# Substitutions in an antibody Fv against UPF0102 protein E7355_03650

The target was UPF0102 protein E7355_03650 from a Clostridiales bacterium.

Target sequence: MSNSPQDVYKKVLGKKGEKAVEKHLKKAGMKILYRNFQTPFGEADLIAEDNDEVVFIEVKTRTTENFGSGAEAVGKTKQQRYYKIAQYYGLQTGVEVNARFDVAEVSADLQINYYKNAF

Starting Fv, numbered sequentially along each chain: VH: EVQLVESGGGLVQPGGSLRLSCVASGLTKRYALMSWVRQAPGKGLEWVSAIIRFLNTTYYSDSVKGRFTISRDSSMNTLYLQMDSLRVEDTAVYFCARDFTENKPGGEPPHSSIYYWGQGTLVTVSS VL: QSVVTQPPSVSAAPGQKVTISCSGGSFSDGGNIVSWYQQLPGTAPKLLIYDNSKRPSGIPDRFSGSKSGTSATLDITGLQTGDEADYYCGTLDYTEFKGVFGGGTKLTVL

All structures and binding outcomes here were computed, not measured.

## Heavy Lys29→Tyr/His111→Pro

Placed in the starting design, heavy Lys29→Tyr/His111→Pro seemed highly unfavorable to predicted binding. Heavy Lys29 had grazed target Glu96, and heavy His111 had rested against target Gln92. The candidate could not be placed reliably on the target, so neither substitution could be singled out.

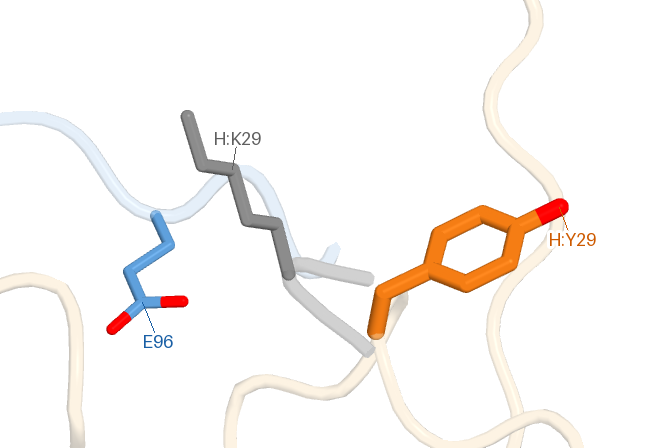
Heavy Lys29→Tyr near target Glu96, with the old side chain gray, the new one orange and the target blue. Throughout, dashed lines are the polar contacts of just the one model drawn; some don't hold up in repeat predictions, and the text doesn't count them.

## Heavy Thr101→Val/light Gly31→Tyr

In a word, the prediction for heavy Thr101→Val/light Gly31→Tyr was "better". Light Gly31 had lacked a steady contact, whereas tyrosine lay against target Thr39, Pro40 and Tyr88, a plausible home for an aromatic ring. Heavy Val101, lacking threonine's hydroxyl, gave up a hydrogen bond to the target Thr93 backbone and met target Gly94 instead. Both substitutions were carried forward.

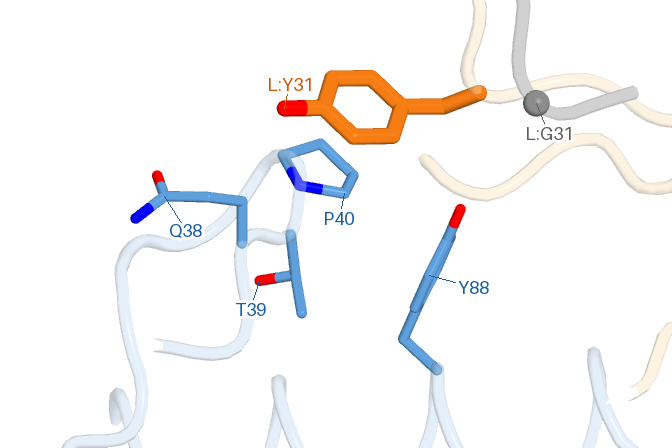
Light Gly31→Tyr with target Gln38, Thr39, Pro40 and Tyr88.

## Heavy Phe54→Tyr/Leu55→Ile

In the heavy Phe54→Tyr/Leu55→Ile candidate, predicted recognition was far poorer than in the best design so far. Both original side chains had touched target Ala86 and Ala99, and no dependable pose emerged for their replacements. This largely nonpolar patch may have had little tolerance for an added hydroxyl or altered branching.

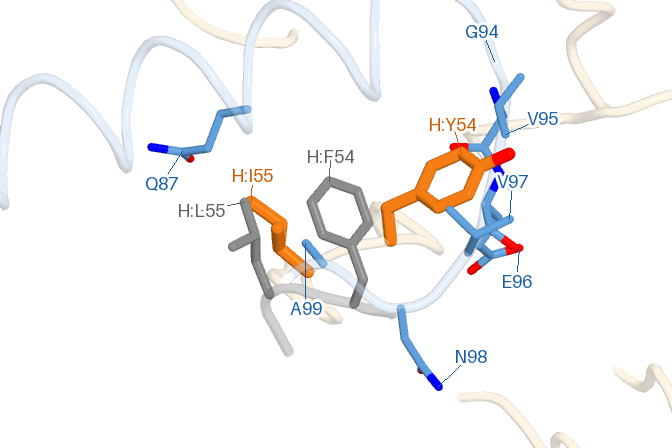
Heavy Phe54→Tyr/Leu55→Ile laid onto the earlier pose, with target Gln87 and Gly94 through Ala99.

## Heavy Thr57→Lys/Ser112→Tyr

Heavy Thr57→Lys/Ser112→Tyr appeared very damaging to modelled binding. Heavy Thr57 had no steady partner, but heavy Ser112 had hydrogen-bonded to the target backbone from Gln92 to Gly94. Tyrosine may have been too bulky there, although the candidate's pose was too uncertain to tell.

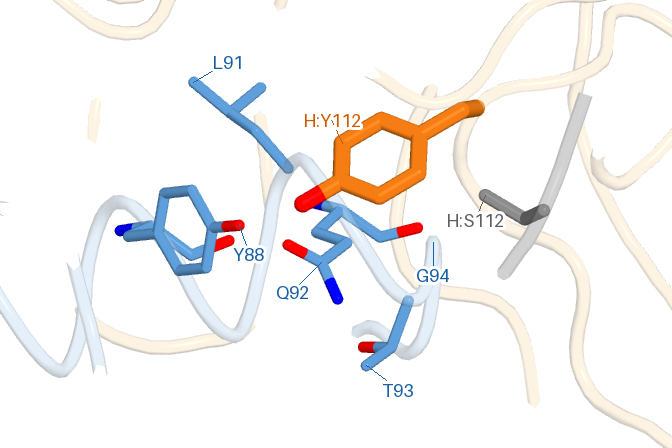
Heavy Ser112→Tyr laid onto the earlier pose, with target Tyr88 and Leu91 through Gly94.

## Heavy His111→Gln/light Phe97→Met

"Neutral" best summed up the prediction for heavy His111→Gln/light Phe97→Met. Heavy Gln111 lost histidine's hydrogen bond to target Gln92. Light Met97 kept target Phe41 and Gln87 but lost the ring's contacts with Lys84, Tyr88 and Leu91. The pose shifted, and a new salt bridge between heavy Arg53 and target Glu96 perhaps compensated. Neither substitution was kept.

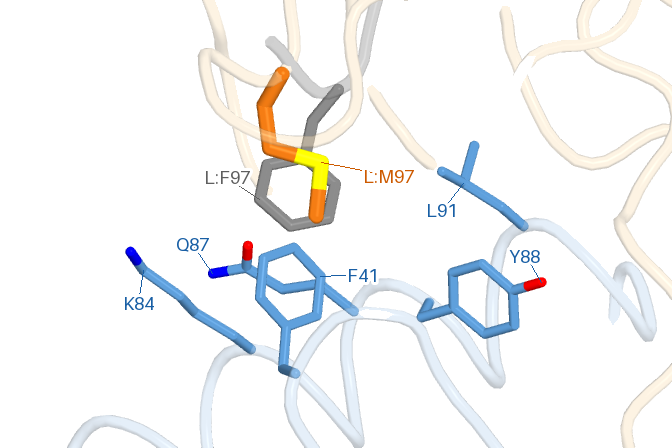
Light Phe97→Met with target Phe41, Lys84, Gln87, Tyr88 and Leu91.

## Heavy Tyr31→Met/Pro109→Leu

With heavy Tyr31→Met/Pro109→Leu, computed recognition was poorer. Heavy Tyr31 had hydrogen-bonded to target Asp52 and leaned on Val97, while methionine only brushed target Gly94. Heavy Leu109 kept target Phe37 and exchanged Tyr34 for Tyr88. The pose moved and heavy Leu55 lost packing, so the cost may have extended beyond the substituted sites.

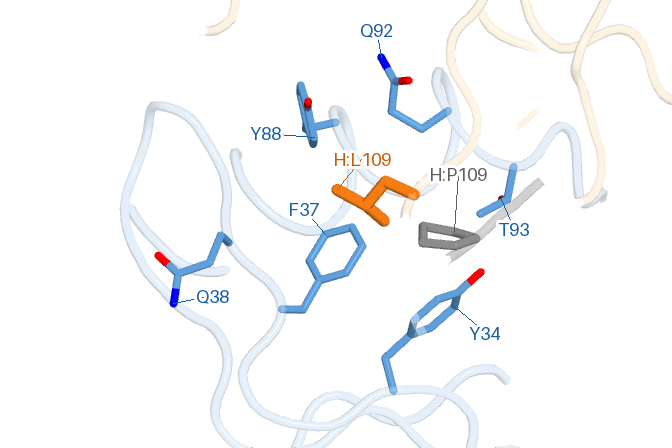
Heavy Pro109→Leu with target residues including Tyr34, Phe37 and Tyr88.

## Heavy Gly106→Ser/Pro109→Ser

Added to the best design so far, heavy Gly106→Ser/Pro109→Ser seemed favorable to predicted binding, and both were kept. Local contacts explained little: heavy Ser106 skimmed target Tyr34, and heavy Ser109 traded proline's packing against target Tyr34 and Phe37 for a faint touch on Tyr88. Removing proline's constraint may have let the loop resettle. In the shifted pose, heavy Arg30 and Arg53 hydrogen-bonded to the backbone of target Thr93 and Gly94, respectively.

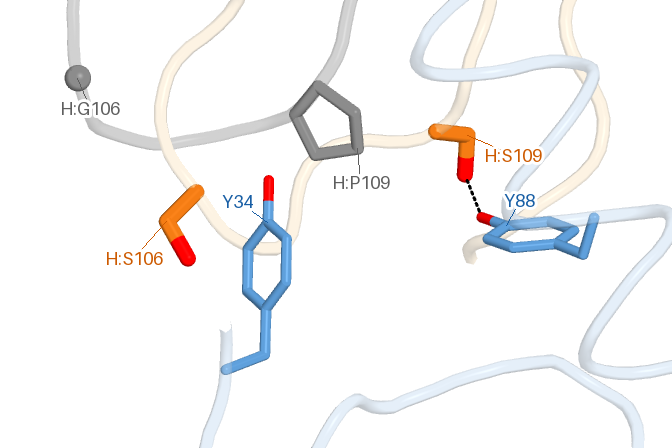
Heavy Gly106→Ser/Pro109→Ser near target Tyr34 and Tyr88, with the old binder laid onto the new pose.

## Heavy His111→Pro/light Tyr94→Phe

The one-word prediction for heavy His111→Pro/light Tyr94→Phe was "worse". Either ring at light 94 touched target Tyr88. Heavy His111 had by now no steady contact, and proline reached target Tyr88, Leu91 and Gln92. However, neighboring heavy Pro110 lost those same partners, suggesting that packing had merely been transferred.

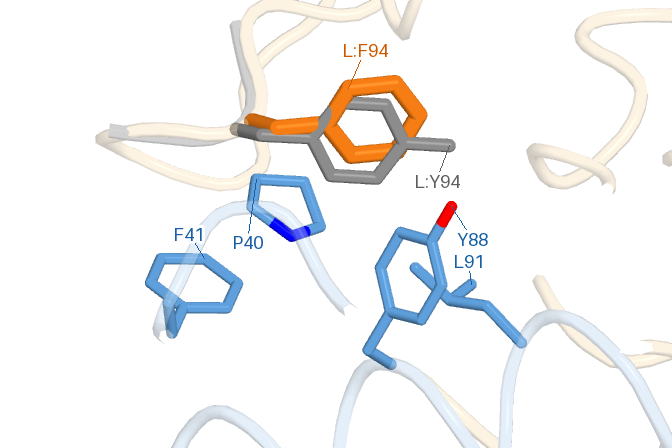
Light Tyr94→Phe with target Pro40, Phe41, Tyr88 and Leu91.

## Heavy Val101→Gln/Pro110→Asn

In the heavy Val101→Gln/Pro110→Asn candidate, modelled recognition was much poorer. Heavy Val101 had sat against target Thr93, and heavy Pro110 against target Tyr88, Leu91 and Gln92. Neither amide found a lasting partner, so compact nonpolar side chains probably suited these surfaces better.

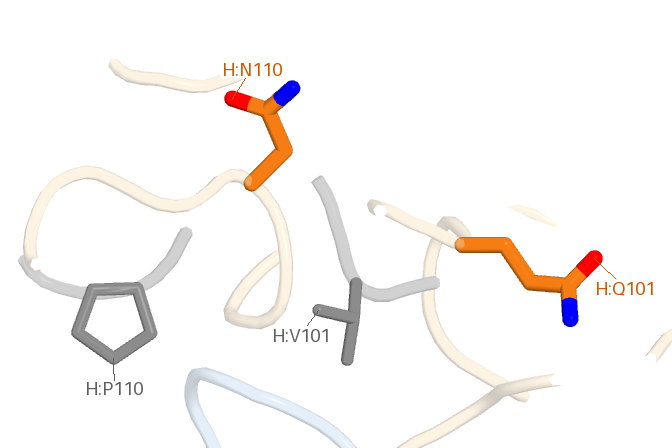
Heavy Val101→Gln/Pro110→Asn, with the old binder laid onto the new pose and no target residue close enough to draw.

## Light Tyr31→Thr/Phe97→Ile

Light Tyr31→Thr/Phe97→Ile looked strongly unfavorable to predicted binding. Light Tyr31 had covered target Thr39 and Pro40, but threonine scarcely reached Pro40. Light Phe97 had spanned target Phe41, Lys84, Gln87 and Leu91, but isoleucine only grazed the latter two. Short, branched side chains apparently lacked the reach of the rings.

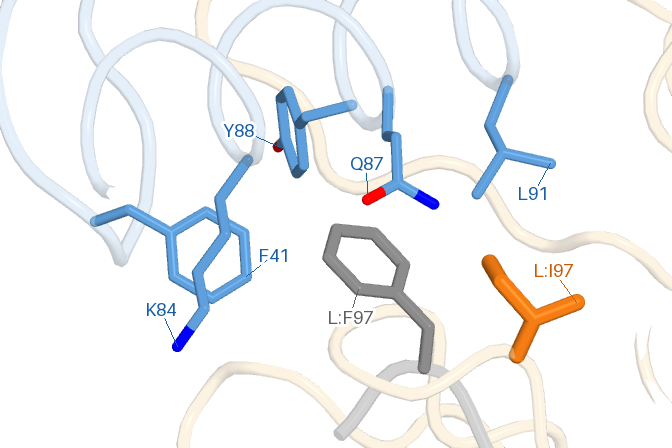
Light Phe97→Ile with target Phe41, Lys84, Gln87, Tyr88 and Leu91.

## Heavy Ser109→Val/light Tyr31→Val

Put briefly, heavy Ser109→Val/light Tyr31→Val was predicted to be far worse. Heavy Val109 brushed target Tyr88 just as serine had, while light Val31 lost tyrosine's hold on target Thr39 and Pro40. The missing ring was the likelier cause, although it was not tested alone.

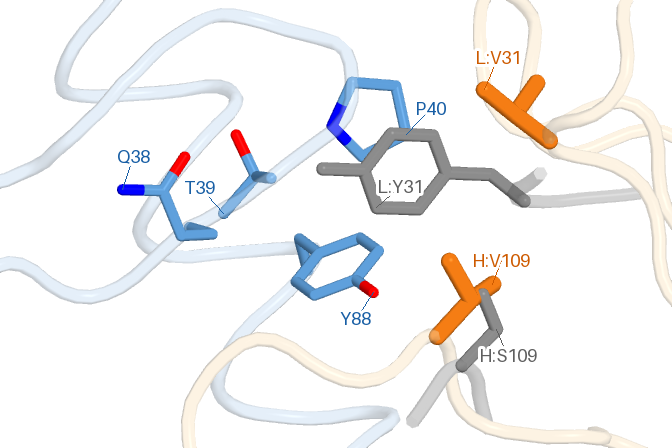
Heavy Ser109→Val/light Tyr31→Val with target Gln38, Thr39, Pro40 and Tyr88.

## Heavy Ile52→Leu/His111→Pro

With heavy Ile52→Leu/His111→Pro, predicted recognition was better, and both were carried forward. Heavy Leu52 kept isoleucine's contact with target Leu91 and added Gln87, perhaps because leucine branches farther from the backbone. Heavy Pro111 engaged target Leu91 and Gln92, which histidine had not, and heavy Pro105 gained target Tyr34, Gln92 and Thr93. Heavy Pro111 had appeared in two poorer candidates, so its value probably depended on the surrounding sequence.

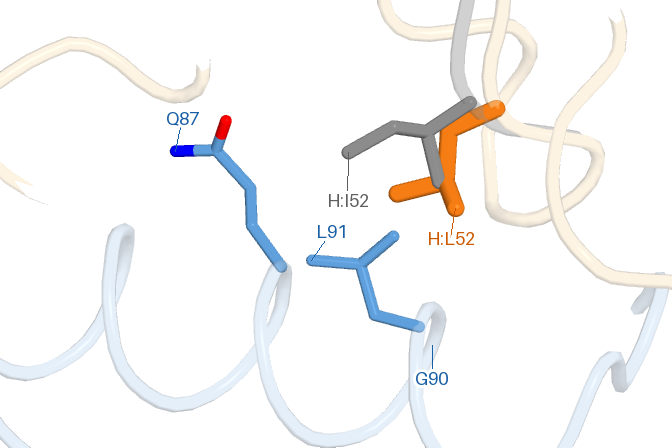
Heavy Ile52→Leu with target Gln87, Gly90 and Leu91.

## Heavy Thr57→Ile/heavy Lys104→Asp/light Tyr94→Phe

In the best design so far, heavy Thr57→Ile/heavy Lys104→Asp/light Tyr94→Phe appeared to favor computed binding, and all three were kept. Heavy 57 still met target Gln87, light 94 still met target Pro40 and Tyr88, and heavy 104 still had no steady partner. Beyond new packing between light Leu92 and target Leu91, the contacts offered no explanation.

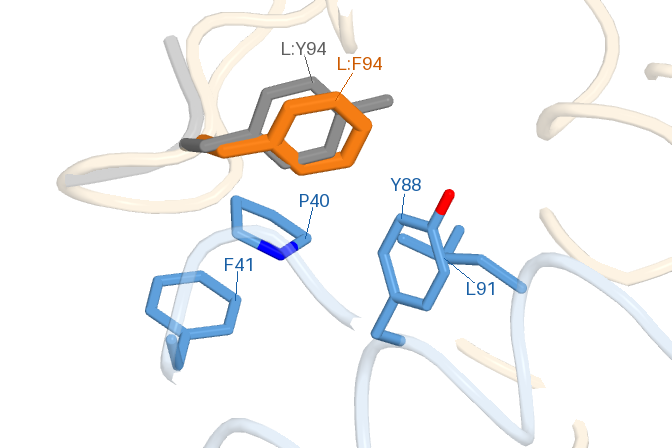
Light Tyr94→Phe beside target Pro40, Phe41, Tyr88 and Leu91.

## Heavy Ser112→Gly/light Pro56→Ala

In a word, heavy Ser112→Gly/light Pro56→Ala was predicted to be neutral, and the pair was not adopted. Heavy Ser112 no longer made its earlier hydrogen bonds, and neither position held the target steadily before or after. That probably explained the tolerance, although light Leu92 lost target Leu91.

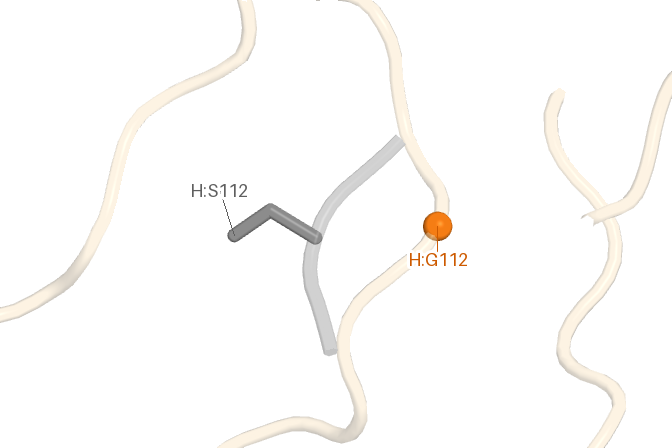
Heavy Ser112→Gly, with the old binder laid onto the new pose and no target residue close enough to draw.

## Heavy Arg30→Lys/light Tyr31→Phe

In the heavy Arg30→Lys/light Tyr31→Phe candidate, predicted recognition was intact. Heavy Lys30 preserved the hydrogen bond to the target Thr93 backbone. Light Phe31 lost tyrosine's hydrogen bond to the target Thr39 backbone but still covered Thr39, Pro40 and Tyr88 and added Gln38, suggesting that the ring mattered more than the hydroxyl. Neither substitution was kept.

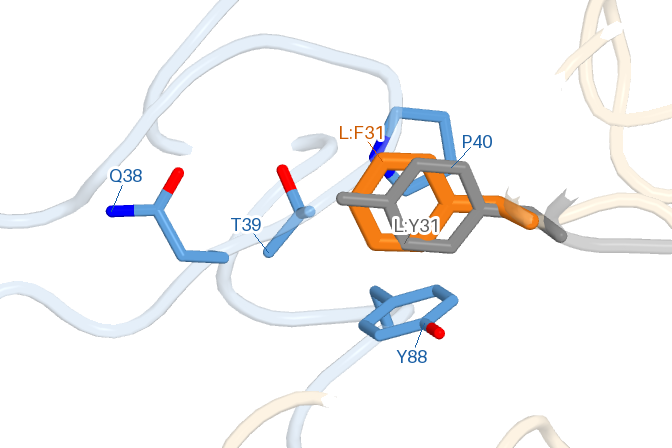
Light Tyr31→Phe with target Gln38, Thr39, Pro40 and Tyr88.

## The overall best design and what the predictions favored

The best design, predicted to bind far better than the start, combined heavy Ile52→Leu/Thr57→Ile/Thr101→Val/Lys104→Asp/Gly106→Ser/Pro109→Ser/His111→Pro with light Gly31→Tyr/Tyr94→Phe.

Its sequence: VH: EVQLVESGGGLVQPGGSLRLSCVASGLTKRYALMSWVRQAPGKGLEWVSAILRFLNITYYSDSVKGRFTISRDSSMNTLYLQMDSLRVEDTAVYFCARDFVENDPSGESPPSSIYYWGQGTLVTVSS VL: QSVVTQPPSVSAAPGQKVTISCSGGSFSDGYNIVSWYQQLPGTAPKLLIYDNSKRPSGIPDRFSGSKSGTSATLDITGLQTGDEADYYCGTLDFTEFKGVFGGGTKLTVL

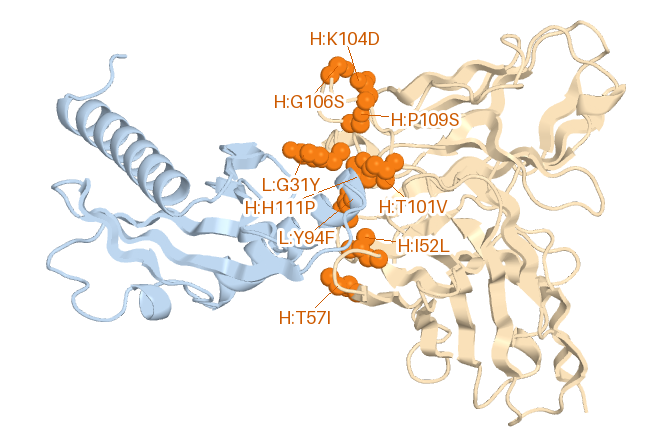
The whole final complex, with the target pale blue, the binder pale orange and side chains that differ from the start as orange spheres.

The predictions favored aromatic rings at light 31 and 94 against target Pro40 and Tyr88, and a long or broad hydrophobic side chain at light 97 against target Phe41. Nonpolar residues at heavy 32, 33, 52 and 111 and light 92 surrounded target Leu91. Heavy Phe54 and Leu55 covered the patch around target Ala99, and heavy Val101 met target Thr93. Polar contacts completed the interface: a basic residue at heavy 30 bonded to the target backbone, heavy Tyr59 to target Gln87, and heavy Arg53 and Arg72 to target Glu96.

The predictions disfavored candidates with short, branched replacements for the light-chain rings, amides at heavy 101 and 110, tyrosine at heavy 112, or even a conservative swap of the heavy Phe54 and Leu55 pair. Because substitutions always came in groups, each single-position preference remained an inference.